# Nanobody design against a Ramlibacter acyl carrier protein

Target, acyl carrier protein from Ramlibacter: MTTLQEAQASIRRVLRDHGRLTTDPEKLPADADLAQCGMTSNARVNVMLALEGEFEVEFPEYMVRRNVFRSIASIERALRELIAD

Starting nanobody (both chains numbered sequentially): DVQLVESGGGLVQAGGSLRLSCAASGFTFSWANLYWGRQAPGKGREWVSGIQVGLGLTAYASSVKGRFTISRDNAKNTLYLQMNNLKPEDTALYYCVKIIGPIREFRSAIGEDGYWGQGTQVTVSS

Modelled complex:
């Protein structure tokens, strides 16, 4: 499994637990719009808090804007900005 | 409590390879932000490479990028550093660190608030 696949697998698990999605996150394309898949503003906050707790990161205020959490891919890019190059 | 035990250091000729290990315990491994640092004699501590264990996301100092690879084995709670094409300037005491608390930028968390291993010596002869 590649490093990219590992990060997205972890994100999909957090979405399964907290995203309240209408579709199984394991079946979603990485670029699917999560709001169109049932993720409410309240669920988005819970997903953010779960990511912060489970991976010991703190999203800066500009990332708290809702477009950073719009898809599996955008969440991964946000995490890469905090952790990776 | 938290323990980090490094191993795998040694003497190697320039161009050679070594693999360092850091056995970890006392915390939830998948949640951790871990890194390898190094300190050469008479120099300050240098951040080498880091990983968020659960996500598998990695970062490297520019001086080692392309030559060193950080990895882990979640089943063994062990962090690794594969060091290839070693140079004399890589000579240092290498240590692994668990960062305390959440990060906003991994490289900015270097050094002061962490749990440290004892280190393992890497010596690269020319």
């Amino acid at each position: 499994m590649t490093t990219l696949q590992e990060a997205q697998a972890s994100i999909r698990r957090v979405l399964r637990d907290h995203g309240r999605l209408t579709t199984d996150p394991e079946k979603l394309p990485a670029d699917a719009d999560l709001a169109q898949c049932g993720m409410t503003s309240n669920a988005r906050v819970n997903v953010m808090l779960a990511l912060e707790g489970e991976f010991e990161v703190e999203f800066p205020e500009y990332m708290v804007r809702r477009n950073v959490f719009r898809s599996i891919a955008s969440i991964e890019r946000a995490l890469r900005e905090l952790i990776a190059d | 409590d938290v323990q980090l035990v490094e191993s795998g250091g040694g003497l190697v000729q320039a161009g050679g390879s070594l693999r360092l290990s850091c056995a970890a315990s006392g915390f939830t491994f998948s949640w951790a932000n871990l890194y390898w640092g190094r300190q050469a004699p008479g120099k300050g501590r240098e951040w080498v490479s880091g990983i968020q264990v659960g996500l598998g996301l990695t970062a490297y100092a520019s001086s080692v990028k392309g030559r060193f690879t950080i990895s882990r084995d979640n089943a063994k709670n062990t962090l690794y550093l594969q060091m290839n094409n070693l140079k004399p300037e890589d000579t240092a005491l290498y240590y692994c660190v668990k960062i305390i608390g959440p990060i906003r930028e991994f490289r900015s968390a270097i050094g002061e608030d962490g749990y440290w291993g004892q280190g393992t010596q890497v010596t690269v002869s020319s």

None of these binders was made or assayed, so every structure and outcome described is a prediction.

## 1. A59->G

A59->G ranked far worse than the starting design, which remained the template, the best design so far. In the binder's CDR2, A59 had rested against target A84, whereas glycine only grazed A84 and D85. Removing the methyl group may have cost some packing and also made the local backbone more flexible.

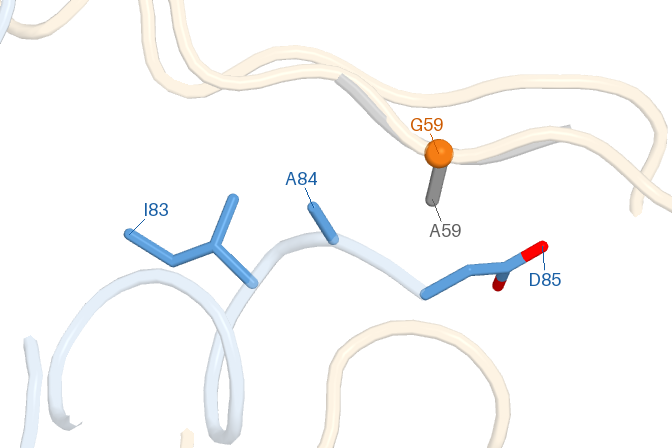
A59->G near target I83, A84 and D85, with the old side chain gray, the new one orange and target residues blue. The close-ups each come from a single predicted structure, whose polar contacts are dashed; a bond that most other predictions lack is treated as absent in the text.

## 2. R104->G/F106->Y

The CDR3 pair R104->G/F106->Y ranked far worse. Binder R104 had lain against target E58 and formed a salt bridge with it, while F106 had packed against target I83 and shared a backbone hydrogen bond with L82. The variant could not be placed reliably on the target. Either the lost charge or the added hydroxyl could have been responsible.

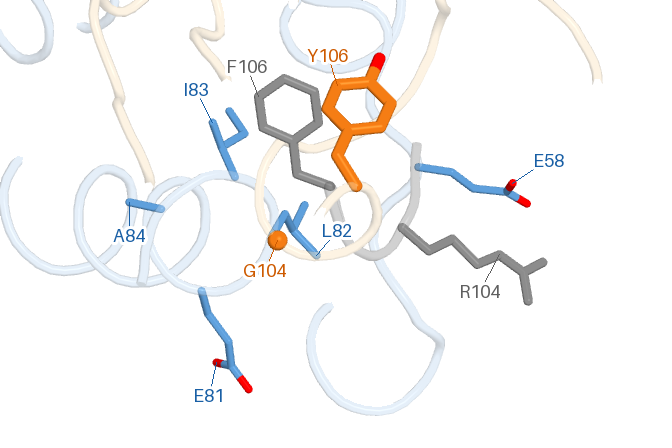
R104->G/F106->Y overlaid on the template's pose, near target E58, L82 and I83.

## 3. W31->S/Q52->I

With W31->S/Q52->I, the design ranked far worse and had no clear binding position. In CDR1, W31 had covered target E54 and E56. In CDR2, Q52 had contacted target F55 and I83 and hydrogen-bonded to the F55 backbone. The pair removed a broad ring and a polar amide together, so their effects could not be separated here.

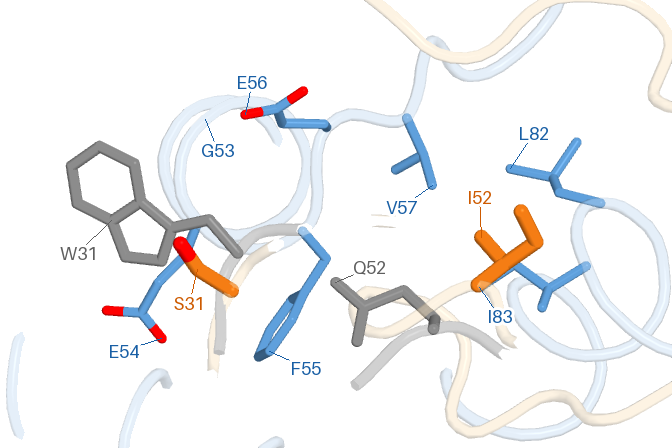
W31->S/Q52->I overlaid on the template's pose, near target E54, F55, E56 and I83.

## 4. R104->Y

R104->Y ranked far worse. Tyrosine offered a large surface in this part of CDR3, but no positive charge to replace arginine's salt bridge with target E58. No dependable arrangement of the complex emerged, suggesting that bulk alone did not suit this acidic loop of the target.

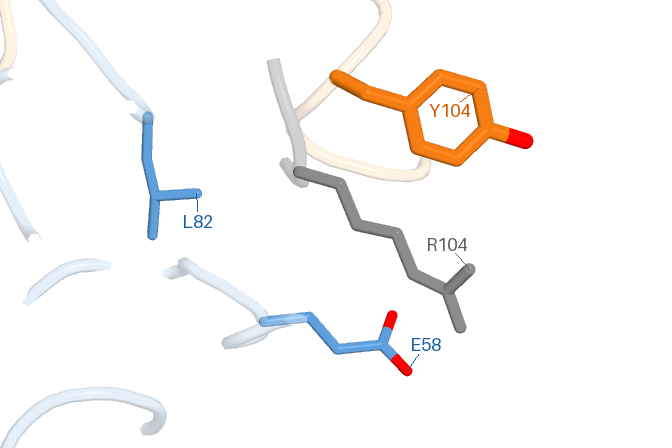
R104->Y overlaid on the template's pose, near target E58 and L82.

## 5. Q52->I

On its own, Q52->I also ranked far worse, leaving the binder's placement uncertain. The nonpolar neighbours, target F55 and I83, might seem to suit isoleucine, but its side chain cannot replace glutamine's hydrogen bond to the F55 backbone. That bond probably mattered. This edit was damaging enough to account for step 3 without the serine.

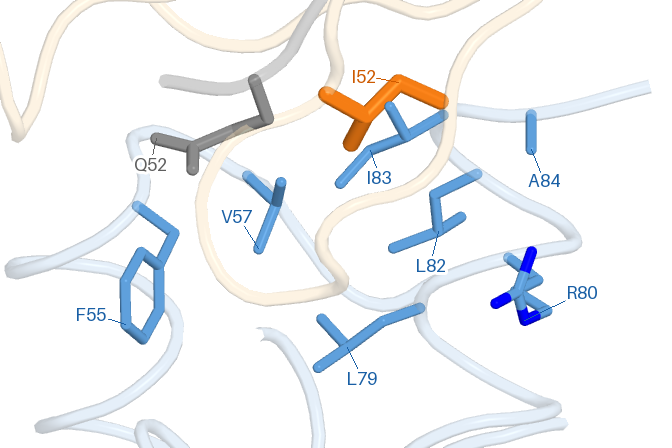
Q52->I overlaid on the template's pose, near target F55, V57 and I83.

## 6. A59->V/P102->A

A59->V/P102->A ranked better and became the template. In CDR3, A102 kept proline's contacts with target E56 and V57. In CDR2, V59 gave up alanine's packing against target A84 and only brushed I83 and D85, while binder L55 gained contact with target A7.

A slight resettling of the loops may have helped, but neither edit was tried alone, so neither could take the credit. The result also showed that losing the A84 contact was not necessarily costly, and so was unlikely to be the whole explanation for step 1.

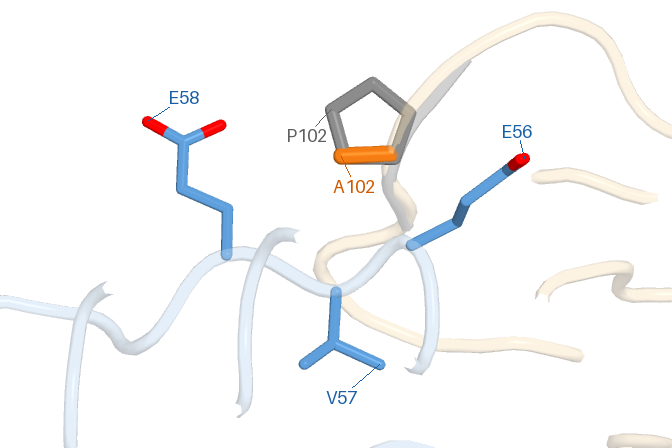
P102->A beside target E56, V57 and E58.

## 7. W31->T

W31->T ranked far worse than the new template. The smaller CDR1 side chain still met target E54, but touched target F55 in place of E56. Over in CDR3, binder F106 lost its backbone hydrogen bond to target L82. Tryptophan's broad ring may therefore have helped to seat the whole binder, beyond covering the two glutamates.

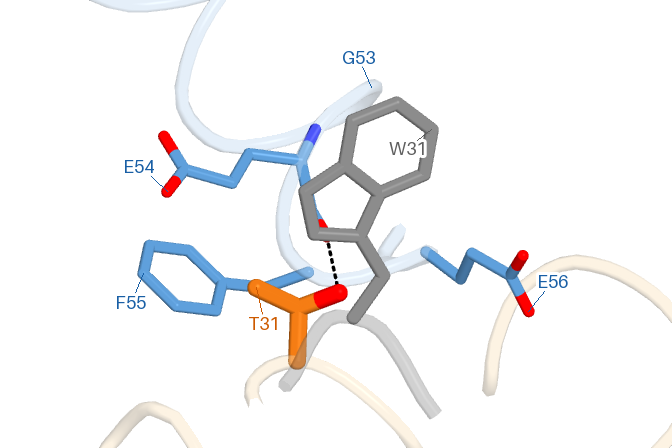
W31->T beside target E54, F55 and E56.

## 8. R104->Y

Applied to the updated template, R104->Y again ranked far worse. As in step 4, the arginine that paired with target E58 was gone and the binder found no reliable position. The edits at binder positions 59 and 102 had evidently not made this arginine dispensable.

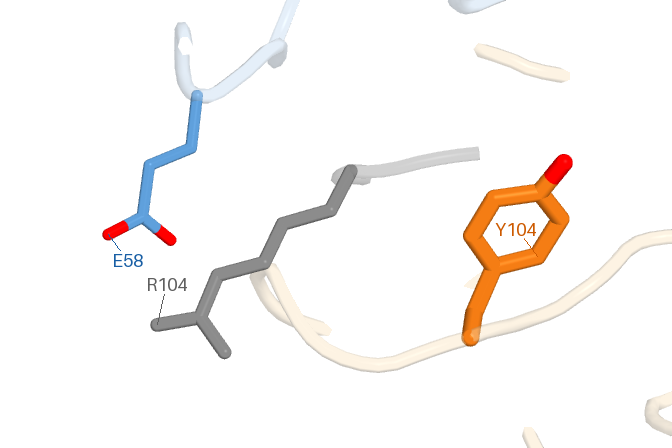
R104->Y overlaid on the template's pose, beside target E58.

## 9. E105->S/E112->P

The design carrying E105->S/E112->P in CDR3 ranked far worse. Binder position 105 only skimmed target L82 before and after, and position 112 had no consistent target contact in either form. Binder V59 even gained packing against target A84, so the contacts did not explain the result. Proline or the loss of two charges may have altered the loop's own shape.

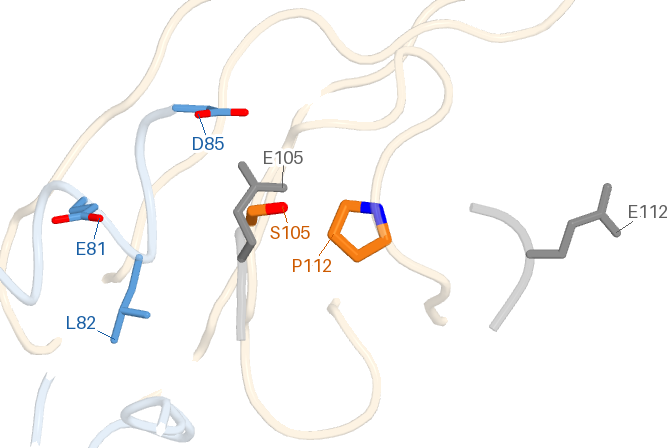
E105->S/E112->P with target E81, L82 and D85.

## 10. L55->I/R104->K

Two chemically conservative edits, L55->I/R104->K, ranked far worse, and the complex became ill-defined. In CDR2, L55 had nestled against target A7, F55 and L79, with a backbone hydrogen bond to A7. Isoleucine branches closer to the backbone and may have fitted less well. Lysine kept the charge facing target E58, but is shorter than arginine and lacks its flat hydrogen-bonding tip. Either edit could have caused the drop.

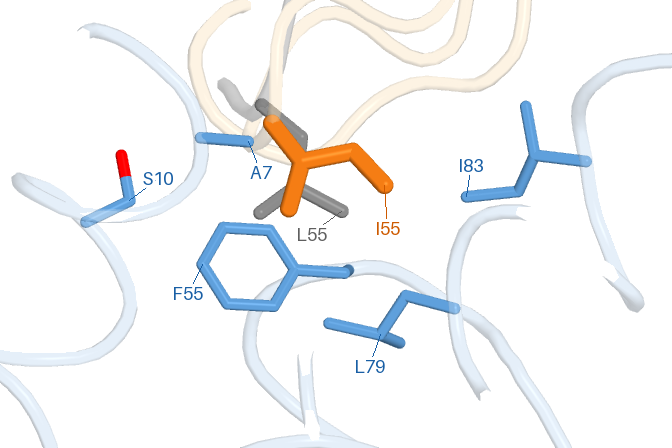
L55->I overlaid on the template's pose, near target A7, F55 and L79.

## 11. F106->E

F106->E ranked far worse, with no convincing placement on the target. The CDR3 phenylalanine had leaned on target I83 while its backbone bonded to L82. Glutamate could in principle make the same backbone bond, so the likelier problem was exchanging a nonpolar ring for a charge beside these hydrophobic residues.

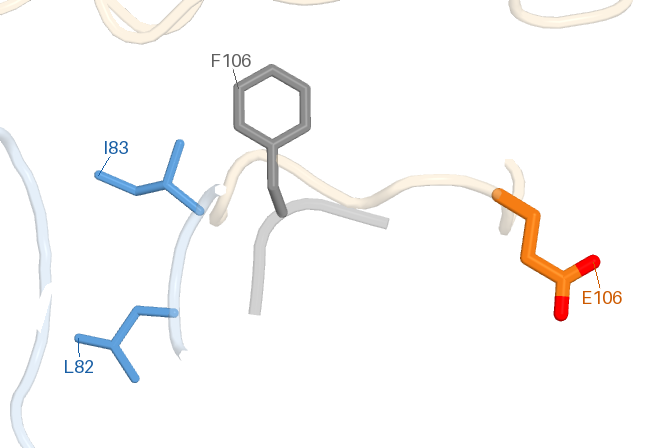
F106->E overlaid on the template's pose, beside target L82 and I83.

## 12. G56->T

After G56->T, the design ranked far worse and its position on the target was unresolved. This CDR2 glycine had made only glancing contact with target T3 and E6, but it sat between two packing residues, binder L55 and L57. Threonine may have crowded the target helix or disfavored a backbone turn that glycine allowed.

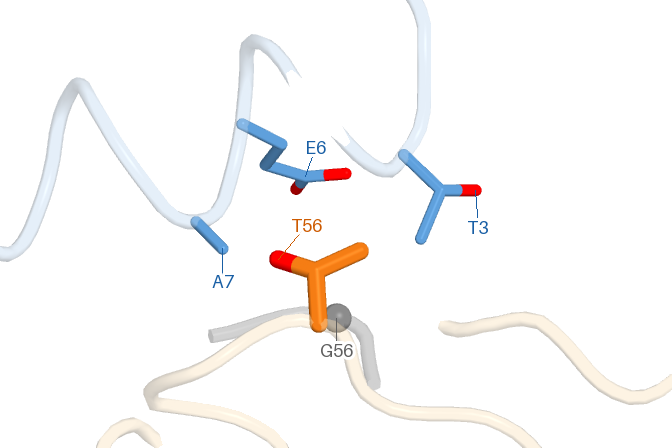
G56->T overlaid on the template's pose, near target T3, E6 and A7.

## 13. L57->Y

L57->Y ranked far worse. The CDR2 leucine had fitted among target A7, L79, R80 and I83, a largely nonpolar patch on the helices. With tyrosine, no trustworthy binding arrangement appeared. Its long, rigid ring and polar hydroxyl were probably hard to accommodate there.

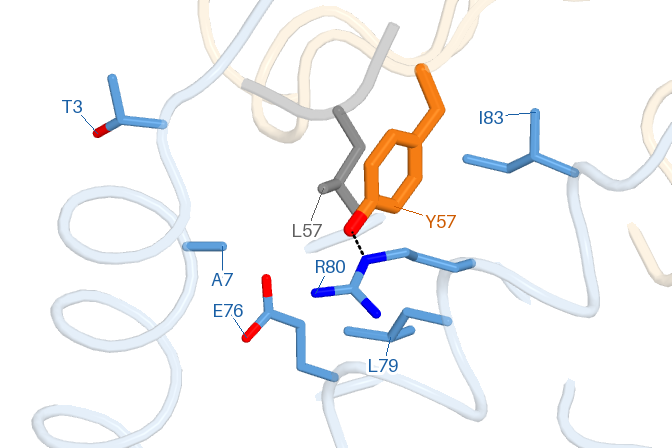
L57->Y among target A7, L79, R80 and I83.

## 14. L55->V

Shortening the binder's side chain with L55->V ranked far worse and left the docking uncertain. Valine is still hydrophobic, but it branches early and may not have reached as far as leucine did toward target A7, F55 and L79. This CDR2 position seemed to need a particular shape as well as nonpolar character.

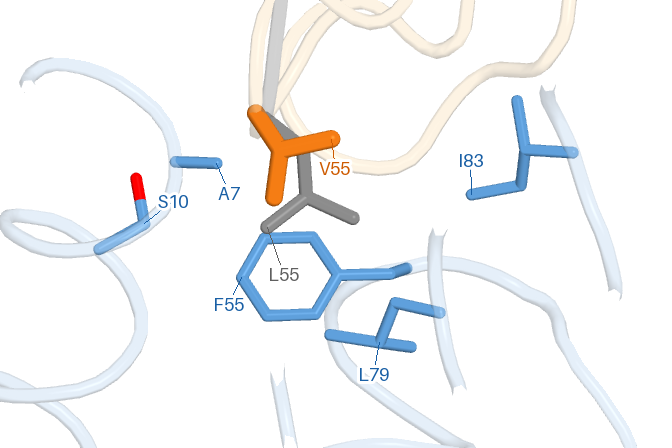
L55->V overlaid on the template's pose, near target A7, F55 and L79.

## 15. L57->I

L57->I ranked better and was carried forward into the template, alongside V59 and A102. Isoleucine kept all of leucine's partners, target A7, L79, R80 and I83, and nearby binder V59 now packed against target A84. The same volume with different branching may have let CDR2 sit more snugly on the helices. The A84 contact was not sufficient in itself, since it had also appeared in step 9.

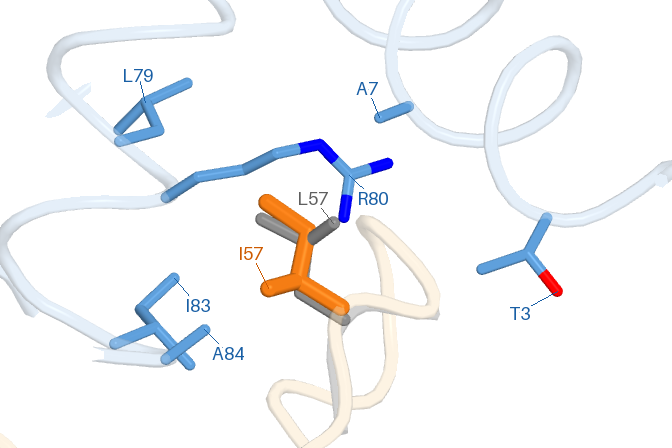
L57->I among target A7, L79, R80, I83 and A84.

## 16. I103->F

I103->F ranked far worse. In CDR3, I103 had packed against target V57 and formed backbone hydrogen bonds with target E56 and E58, much as paired strands do. Phenylalanine kept only faint contact with target E56 and V57. Binder R104 also lost its salt bridge to E58, and F106 its backbone bond to L82. The larger ring probably pushed this whole stretch of CDR3 out of position.

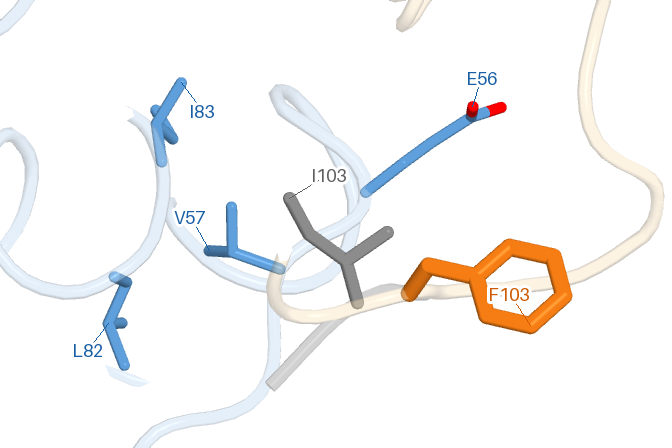
I103->F near target E56, V57, L82 and I83.

## 17. L55->W

Enlarging the side chain with L55->W ranked far worse, and no credible complex resulted. Tryptophan was probably too bulky for the space that this CDR2 leucine had occupied against target A7, F55 and L79. With both a smaller and a larger hydrophobic residue faring poorly, the site appeared to have a narrow tolerance for size and shape.

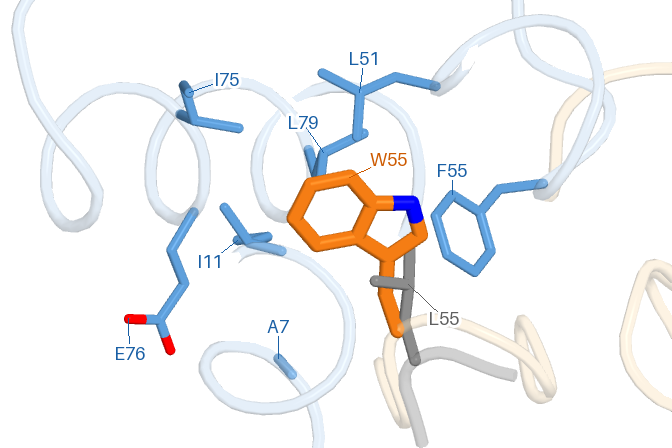
L55->W overlaid on the template's pose, near target A7, I11, F55 and L79.

## 18. I57->D

I57->D ranked far worse, without a well-defined binding position. Aspartate put a short, charged side chain where isoleucine had packed against target A7, L79, R80 and I83. Although R80 offered an opposite charge, the loss of nonpolar packing and the cost of burying a carboxylate probably outweighed any attraction.

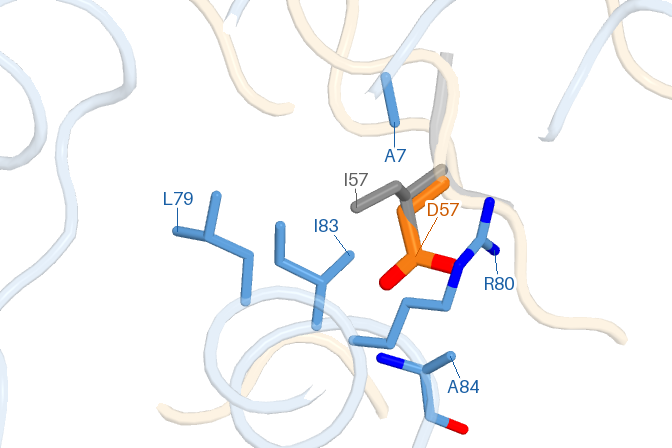
I57->D overlaid on the template's pose, among target A7, L79, R80 and I83.

## The final design and what the target wants

The best design was the template from step 15, carrying L57->I/A59->V/P102->A. It ranked far better than the start, and its interface was predicted with confidence.

Final nanobody: DVQLVESGGGLVQAGGSLRLSCAASGFTFSWANLYWGRQAPGKGREWVSGIQVGLGITVYASSVKGRFTISRDNAKNTLYLQMNNLKPEDTALYYCVKIIGAIREFRSAIGEDGYWGQGTQVTVSS

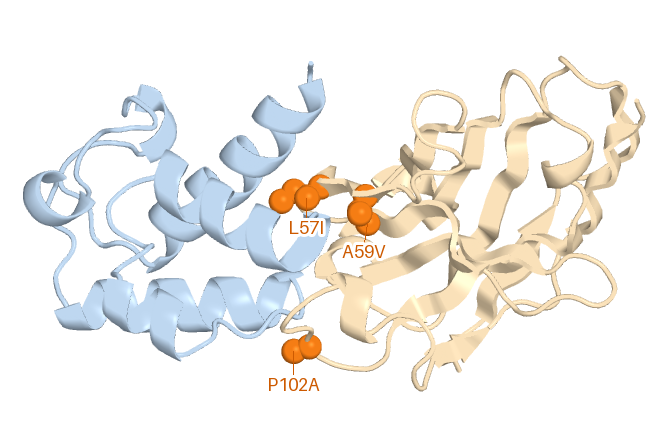
The final complex, with the target pale blue, the binder pale orange and the side chains that differ from the start as orange spheres.

On the target's helical patch of A7, F55, L79 and I83, the predictions favor medium-sized aliphatic side chains from CDR2: leucine at binder position 55 and isoleucine at 57, with glycine between them. Binder Q52 supplies a hydrogen bond to the target's F55 backbone, and F106 lays a nonpolar ring against target I83.

Along the acidic stretch from target E54 to E58, they favor the broad ring of binder W31, a compact I103 that permits backbone pairing, and R104 to pair with E58. Binder V59 and A102 are supported only as a pair. The final model also has salt bridges from binder R72 to target E6 and from binder K98 to target E56, and hydrogen bonds from binder N33, G54 and R107, but no step edited those positions.

The predictions argue against larger aromatic rings at binder positions 55, 57 and 103, acidic residues at 57 and 106, smaller side chains at 31 and 55, glycine at 59, and losing the amide at 52 or the charge at 104. Even residues with little target contact, such as binder G56 or the E105/E112 pair, were costly to change. The modelled gains came from modest reshaping of nonpolar side chains that left the main hydrogen bonds in place.